# Side-chain swaps in a minibinder against a putative gamma-glutamylcyclotransferase

A proline on one of the target's strands, approached by side chains from two binder helices, distinguishes this site on a putative gamma-glutamylcyclotransferase from Rhodospirillales. All structures and outcomes described here come from computation, and none is an experimental measurement.

Target sequence: MFFYGTLMDSDVRQLVCGKRLDAAEPAVAQGFRRVHVEGRHYPMMLPHASGWVEGTLVRGVDAESLHRLQVYEGWEYGLHAIKVRTASGASVMAQVFLCPPHVNAHNRDWRLEQWQLRHKRAFLPKARQLMERALKTGRMPGAPVSARPRPVLASRPLRRKK

Starting 78-residue minibinder: MDFGKEIWKILIAAIENNADKDDIPPEEFYRKALRYYREARRLLRRAERDGASPRMLGFIKYVRDYIRVLIKMYEESQ

The two are predicted to dock like this:
Amino acid sequence: MFFYGTLMDSDVRQLVCGKRLDAAEPAVAQGFRRVHVEGRHYPMMLPHASGWVEGTLVRGVDAESLHRLQVYEGWEYGLHAIKVRTASGASVMAQVFLCPPHVNAHNRDWRLEQWQLRHKRAFLPKARQLMERALKTGRMPGAPVSARPRPVLASRPLRRKK
Amino acid sequence: MDFGKEIWKILIAAIENNADKDDIPPEEFYRKALRYYREARRLLRRAERDGASPRMLGFIKYVRDYIRVLIKMYEESQ
């Protein structure tokens, strides 16, 4: 699988998957740009003819981990197969969670290290609680678990774009 | 018809065609880009006729416009 957002962080992956996935390496998705979701601390990938996204390719994602990842991303995000390139130059088909590219985009690049400094500490305990609740009830969240309630301008994009 | 499923197929195909453009004949890239553009436009007309939501129409228009950029870039490079 290819991860381009909060799941690039190994602590987030371990929390979500319930185990450590050790087969992780750098990879690049060409033809995309990584931007903030408007009013949120997590990103989306937009198609962009001259862009690329540096992310993490993780191998050996089993069915249980994939189910937990779908719970984390929410029912509105789908899996898609895209081509990525590894540091060795190999092309690999990888599954990726994508949302519709025109929805909730902010024209600002998202950076993992800024998220890790500003948001990770407060995020992890909330994500753990939400994952535990969602897995116990068997109910999918209406929005991604990574989505934090952000009422700033929430009346314009979040209510109407879904 | 599942407009979401159809427009995702077109989008991914267009992205892959652009990612591979240096590895294929330029004429093949252009032919595929024109085909995907036509397919996106056809899907948009069908979605408009069938009363698809503003959100779905916005997604189809976004994909159409992305492919138009790829075509414009190729034509300017000739």

That proline is target P47. Each candidate is made from the parent sequence, meaning the best design so far, and is compared with it.

## Aromatic contacts on helices 1 and 3

The first candidate, W8S with Y66Q, is predicted to be a far weaker binder. In the parent, binder W8 lies against target H80, L98, C99 and P100, while binder Y66 covers target P47, H48 and A49. The variant cannot be placed reliably. Lost aromatic surface is a plausible cause, but the two swaps cannot be separated.

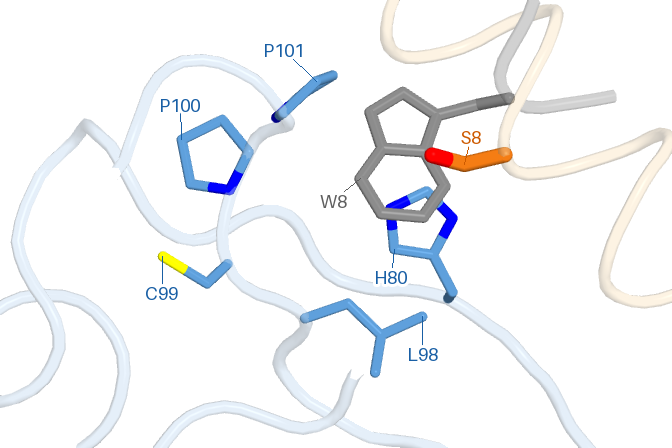
W8S near target H80 and L98 to P101, with the old side chain gray, the new one orange and target residues blue. The close-ups each come from a single predicted structure, whose polar contacts are dashed; a bond that most other predictions lack is treated as absent in the text.

If we introduce W8F and R55K, we expect looser binding. Phenylalanine offers a smaller ring to the patch around target L98, and lysine replaces an arginine that rests on target H102. Although both swaps are conservative, no dependable bound structure emerges.

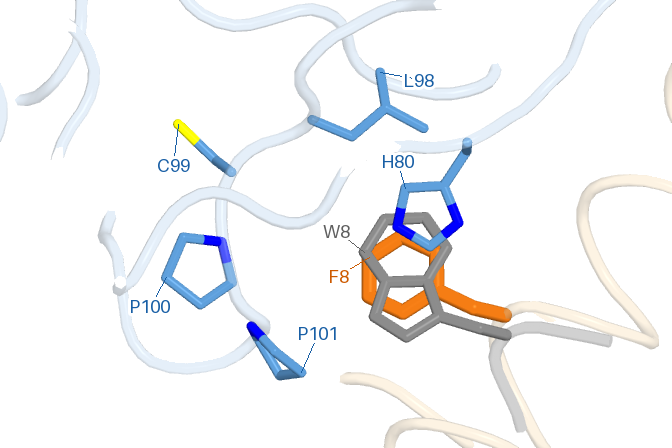
W8F beside target H80 and L98 to P101.

Per the model, Y66K alone probably lowers affinity. The new contacts are uncertain, but a flexible, charged chain may be a poor substitute for a ring lying over target P47 to A49.

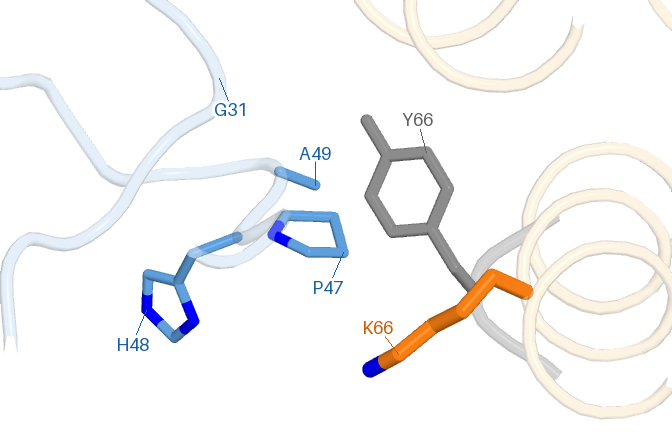
Y66K beside target G31, P47, H48 and A49.

## The strand backbone and its charged neighbors

With E16N and R46Q, binding is expected to increase greatly. Binder E16 only grazes target A81, I82 and M93, whereas N16 hydrogen-bonds to the backbone of A81 and K83 and rests against I82. Binder D20 also gains packing against target K83. An amide can both donate and accept hydrogen bonds, which suits exposed strand backbone. Binder position 46, on helix 2, has no lasting target contact in either form, so N16 is the likelier contributor, though it is not tested alone. Both swaps enter the parent sequence.

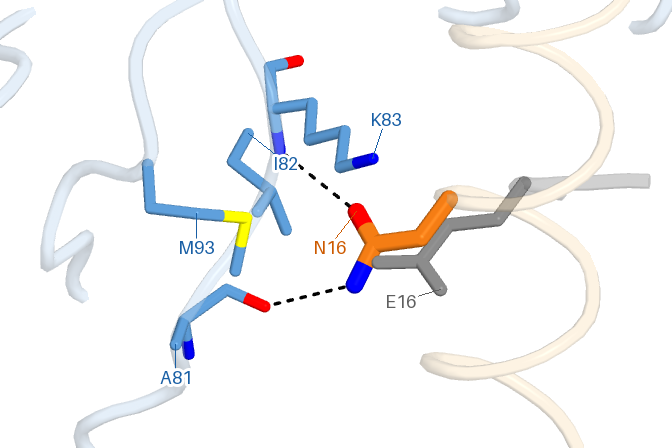
E16N beside target A81, I82, K83 and M93.

Relative to the new parent, D23E makes the predicted interaction neither stronger nor weaker. The longer helix 1 side chain keeps the salt bridge to target R85, adds another to K83 and hydrogen-bonds to S91. These additions bring no evident benefit, and D23 stays.

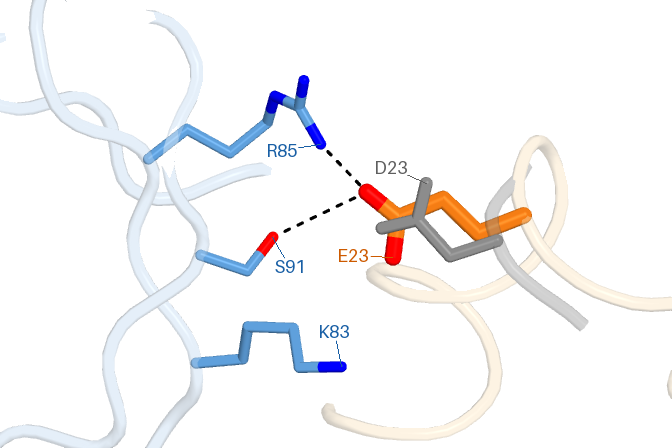
D23E beside target K83, R85 and S91.

## Helix 3 and the target loops

The Y66T candidate is modelled to bind about as well as its parent and is not carried forward. Threonine still touches target P47 and A49 but gives up H48. New contacts on helix 1 may compensate: binder I12 reaches target I82 and L98, and binder I15 reaches target G31.

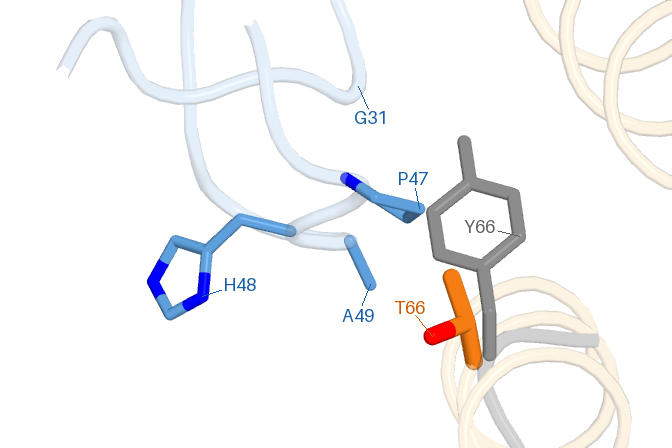
Y66T beside target G31, P47, H48 and A49.

Introducing R55A gives tighter predicted binding. Arginine leans on target H102, which alanine scarcely reaches, and binder N18 regains a hydrogen bond to the target A49 backbone seen in the starting design. Removing a long, charged chain may let the binder settle better, although the local contacts do not establish this. A55 joins the parent sequence.

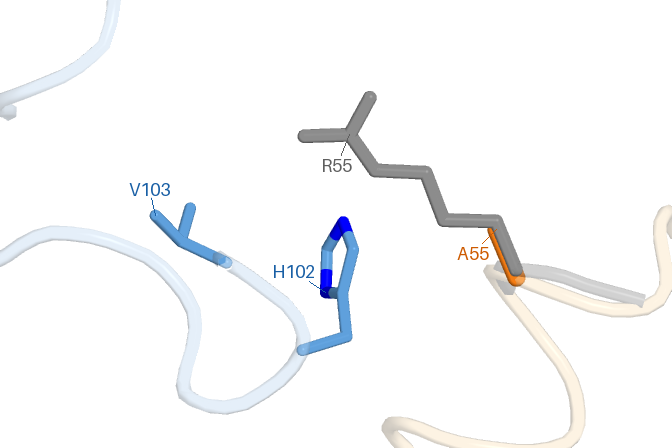
R55A beside target H102 and V103.

According to the model, Y66I probably lowers affinity sharply. In this parent, Y66 also hydrogen-bonds to the backbone of target G31. Isoleucine retains target P47 and H48 but loses that bond and the A49 contact. Binder W8 leaves target C99 and P100 for P47, and the N18 bond disappears, while binder I12 and I15 gain packing. This suggests a shift across the interface. Since threonine is tolerated in the preceding parent, loss of the ring is not a sufficient explanation.

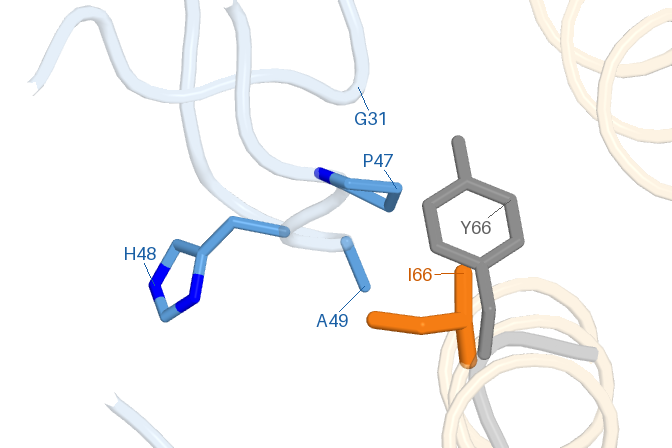
Y66I beside target G31, P47, H48 and A49.

Once I12L and Y62H are introduced, binding is expected to decrease. Binder position 12 keeps its contact with target H80. Binder H62 preserves the tyrosine's contacts with target L46 and P101 and its hydrogen bond to the P47 backbone, but no longer packs against P47. Binder I15 gains target I82, and N18 loses its bond. The smaller ring may cover the proline less well, though I12L could contribute.

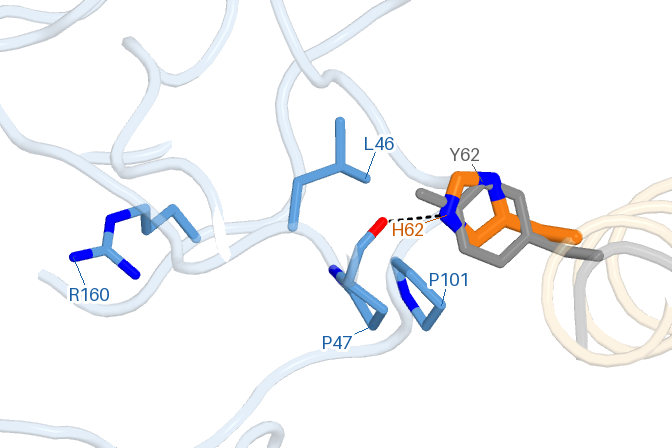
Y62H with target L46, P47, P101 and R160.

## Polar and nonpolar contacts across both helices

Relative to the parent sequence, N16D with Y66L makes the computed interaction much weaker. No reliable placement is found. Aspartate lacks the amide donor that N16 offers the target backbone, and leucine lacks the hydroxyl that Y66 offers target G31. Either loss could matter.

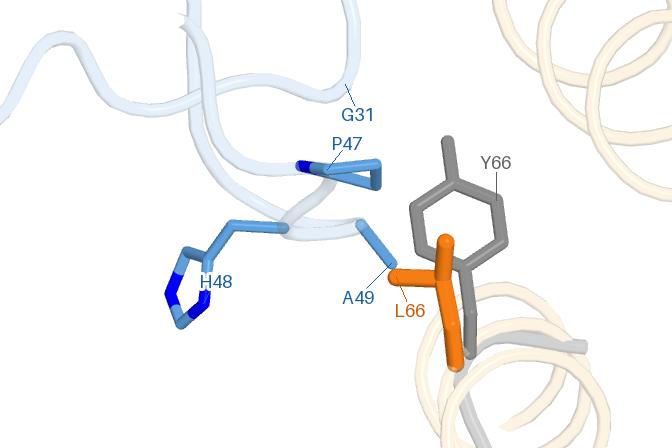
Y66L, laid onto the parent's pose, beside target G31 and P47 to A49.

The candidate carrying N16L and Y66S is predicted to be by far the weaker binder. Its bound geometry is unresolved. A leucine side chain cannot hydrogen-bond to target A81 or K83, and serine is probably too short to span target P47 to A49.

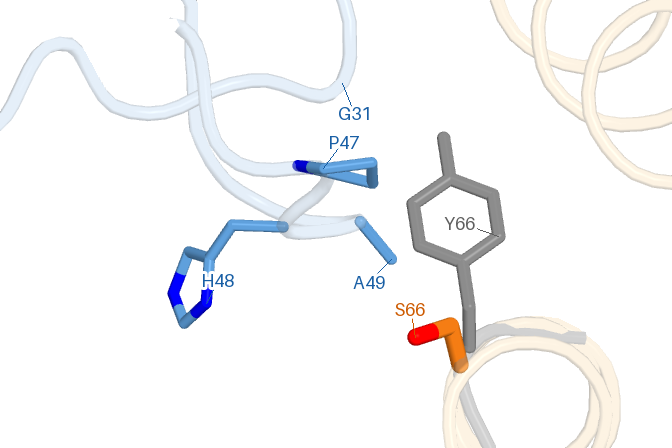
Y66S, laid onto the parent's pose, beside target G31 and P47 to A49.

If we introduce D23T, predicted binding holds steady. Threonine gives up the salt bridge to target R85 and makes no persistent contact. Binder N18 also loses its bond, while I15 gains target I82. Together with D23E, this suggests that charge pairing at position 23 adds little. The parent is unchanged.

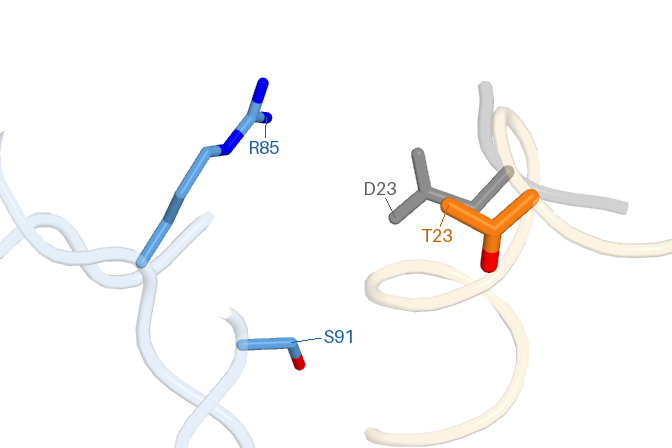
D23T near target R85 and S91.

Per the model, W8F with N16E probably reduces affinity severely. The candidate has no trustworthy pose. It shrinks the ring facing target H80 and L98 to P100, and restores the glutamate that hardly engages the target strand in the starting design, so both patches may suffer.

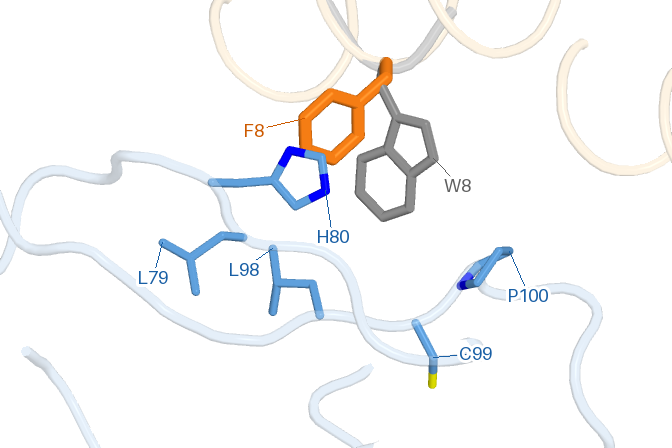
W8F, laid onto the parent's pose, near target L79, H80 and L98 to P100.

With I12L and I15Q, binding is expected to fall steeply. The parent's isoleucines meet target H80 and F32, respectively, while the variant's contacts cannot be assigned. A polar amide may suit the F32 ring poorly, but neither swap is tested alone.

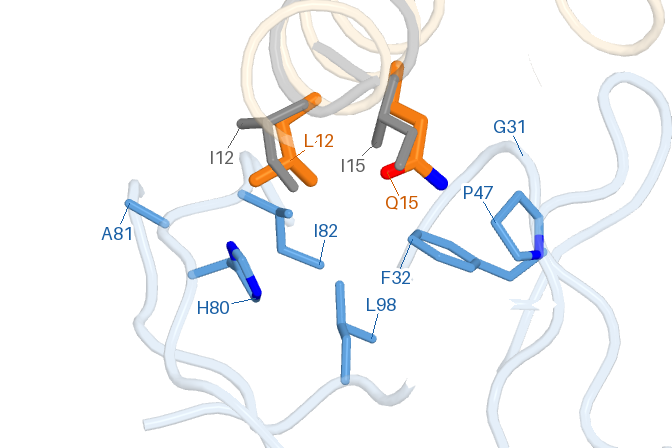
I12L and I15Q, laid onto the parent's pose, near target F32, P47, H80 and I82.

## The proline-containing surfaces and adjoining strands

Compared with the parent, F59Y makes the modelled interaction far weaker. Binder F59, on helix 3, sits against target P100 and P101, whereas tyrosine contacts P101 and H102. The added hydroxyl is the only chemical difference, so it may be hard to accommodate and push the ring off P100.

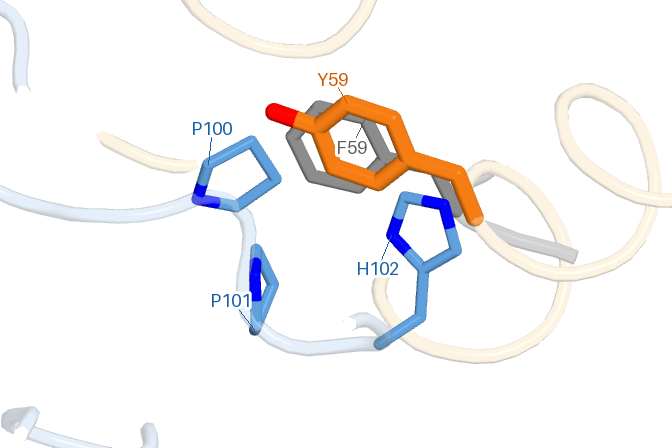
F59Y beside target P100, P101 and H102.

The N16E and M73R candidate is computed to be a much weaker binder. It yields no dependable complex. Glutamate removes the amide that bonds to target A81 and K83, and arginine puts a charge where methionine touches target A49. Their separate costs are unknown.

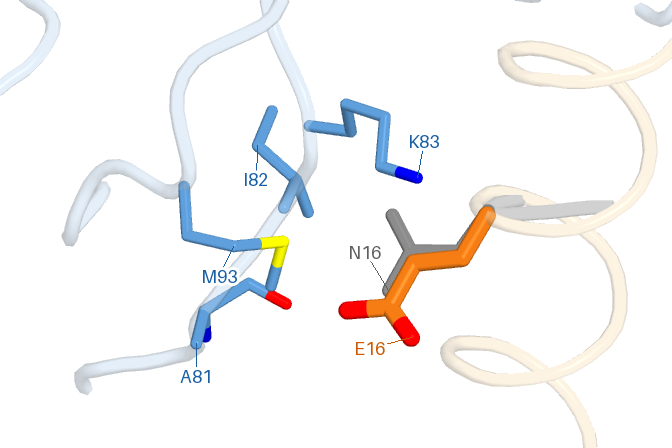
N16E, laid onto the parent's pose, beside target A81, I82, K83 and M93.

If we introduce A19I and Y62M, we expect much looser binding. Binder I19 settles against target Q30 and K83, which alanine only brushes. Binder M62 still touches target P47 but loses L46, P101 and the backbone hydrogen bond. Binder W8 trades packing against target C99 and P100 for a bond to the C99 backbone, and binder N16 loses its bond to target A81. Added packing, including some by binder I12 and M56, apparently cannot offset these losses.

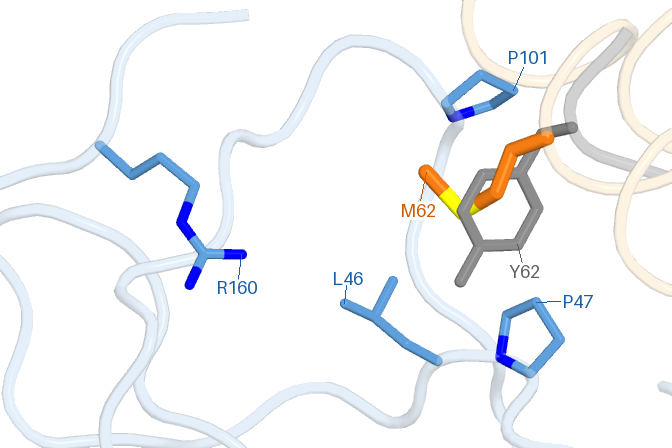
Y62M with target L46, P47, P101 and R160.

## The whole interface

The best design carries E16N, R46Q and R55A, and is predicted to bind far better than the start, with a confidently modelled interface.

Final sequence: MDFGKEIWKILIAAINNNADKDDIPPEEFYRKALRYYREARRLLRQAERDGASPAMLGFIKYVRDYIRVLIKMYEESQ

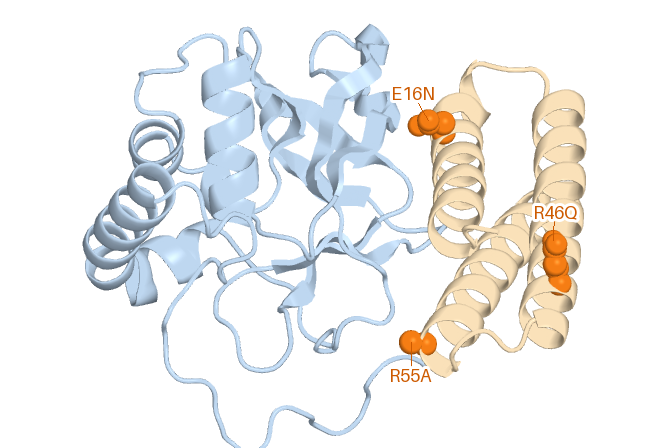
The final complex, with the target pale blue, the binder pale orange and side chains that differ from the start as orange spheres.

On binder helix 1, the predictions favor asparagine at 16 to bond with the backbone of target A81 and K83, tryptophan at 8 against target H80 and L98 to P100, and isoleucines at 12 and 15. These preferences all rest on paired swaps. Position 23 tolerates both a longer acid and loss of its charge.

On helix 3, they favor small alanine over arginine at 55, phenylalanine at 59 against target P100 and P101, and tyrosines at 62 and 66 that combine packing around target P47 with backbone hydrogen bonds. The evidence at 62 also comes from paired swaps, and threonine is tolerated at 66 in one background. The clearest things to avoid are tyrosine at 59 and lysine or isoleucine at 66, followed by acidic or purely nonpolar replacements for N16.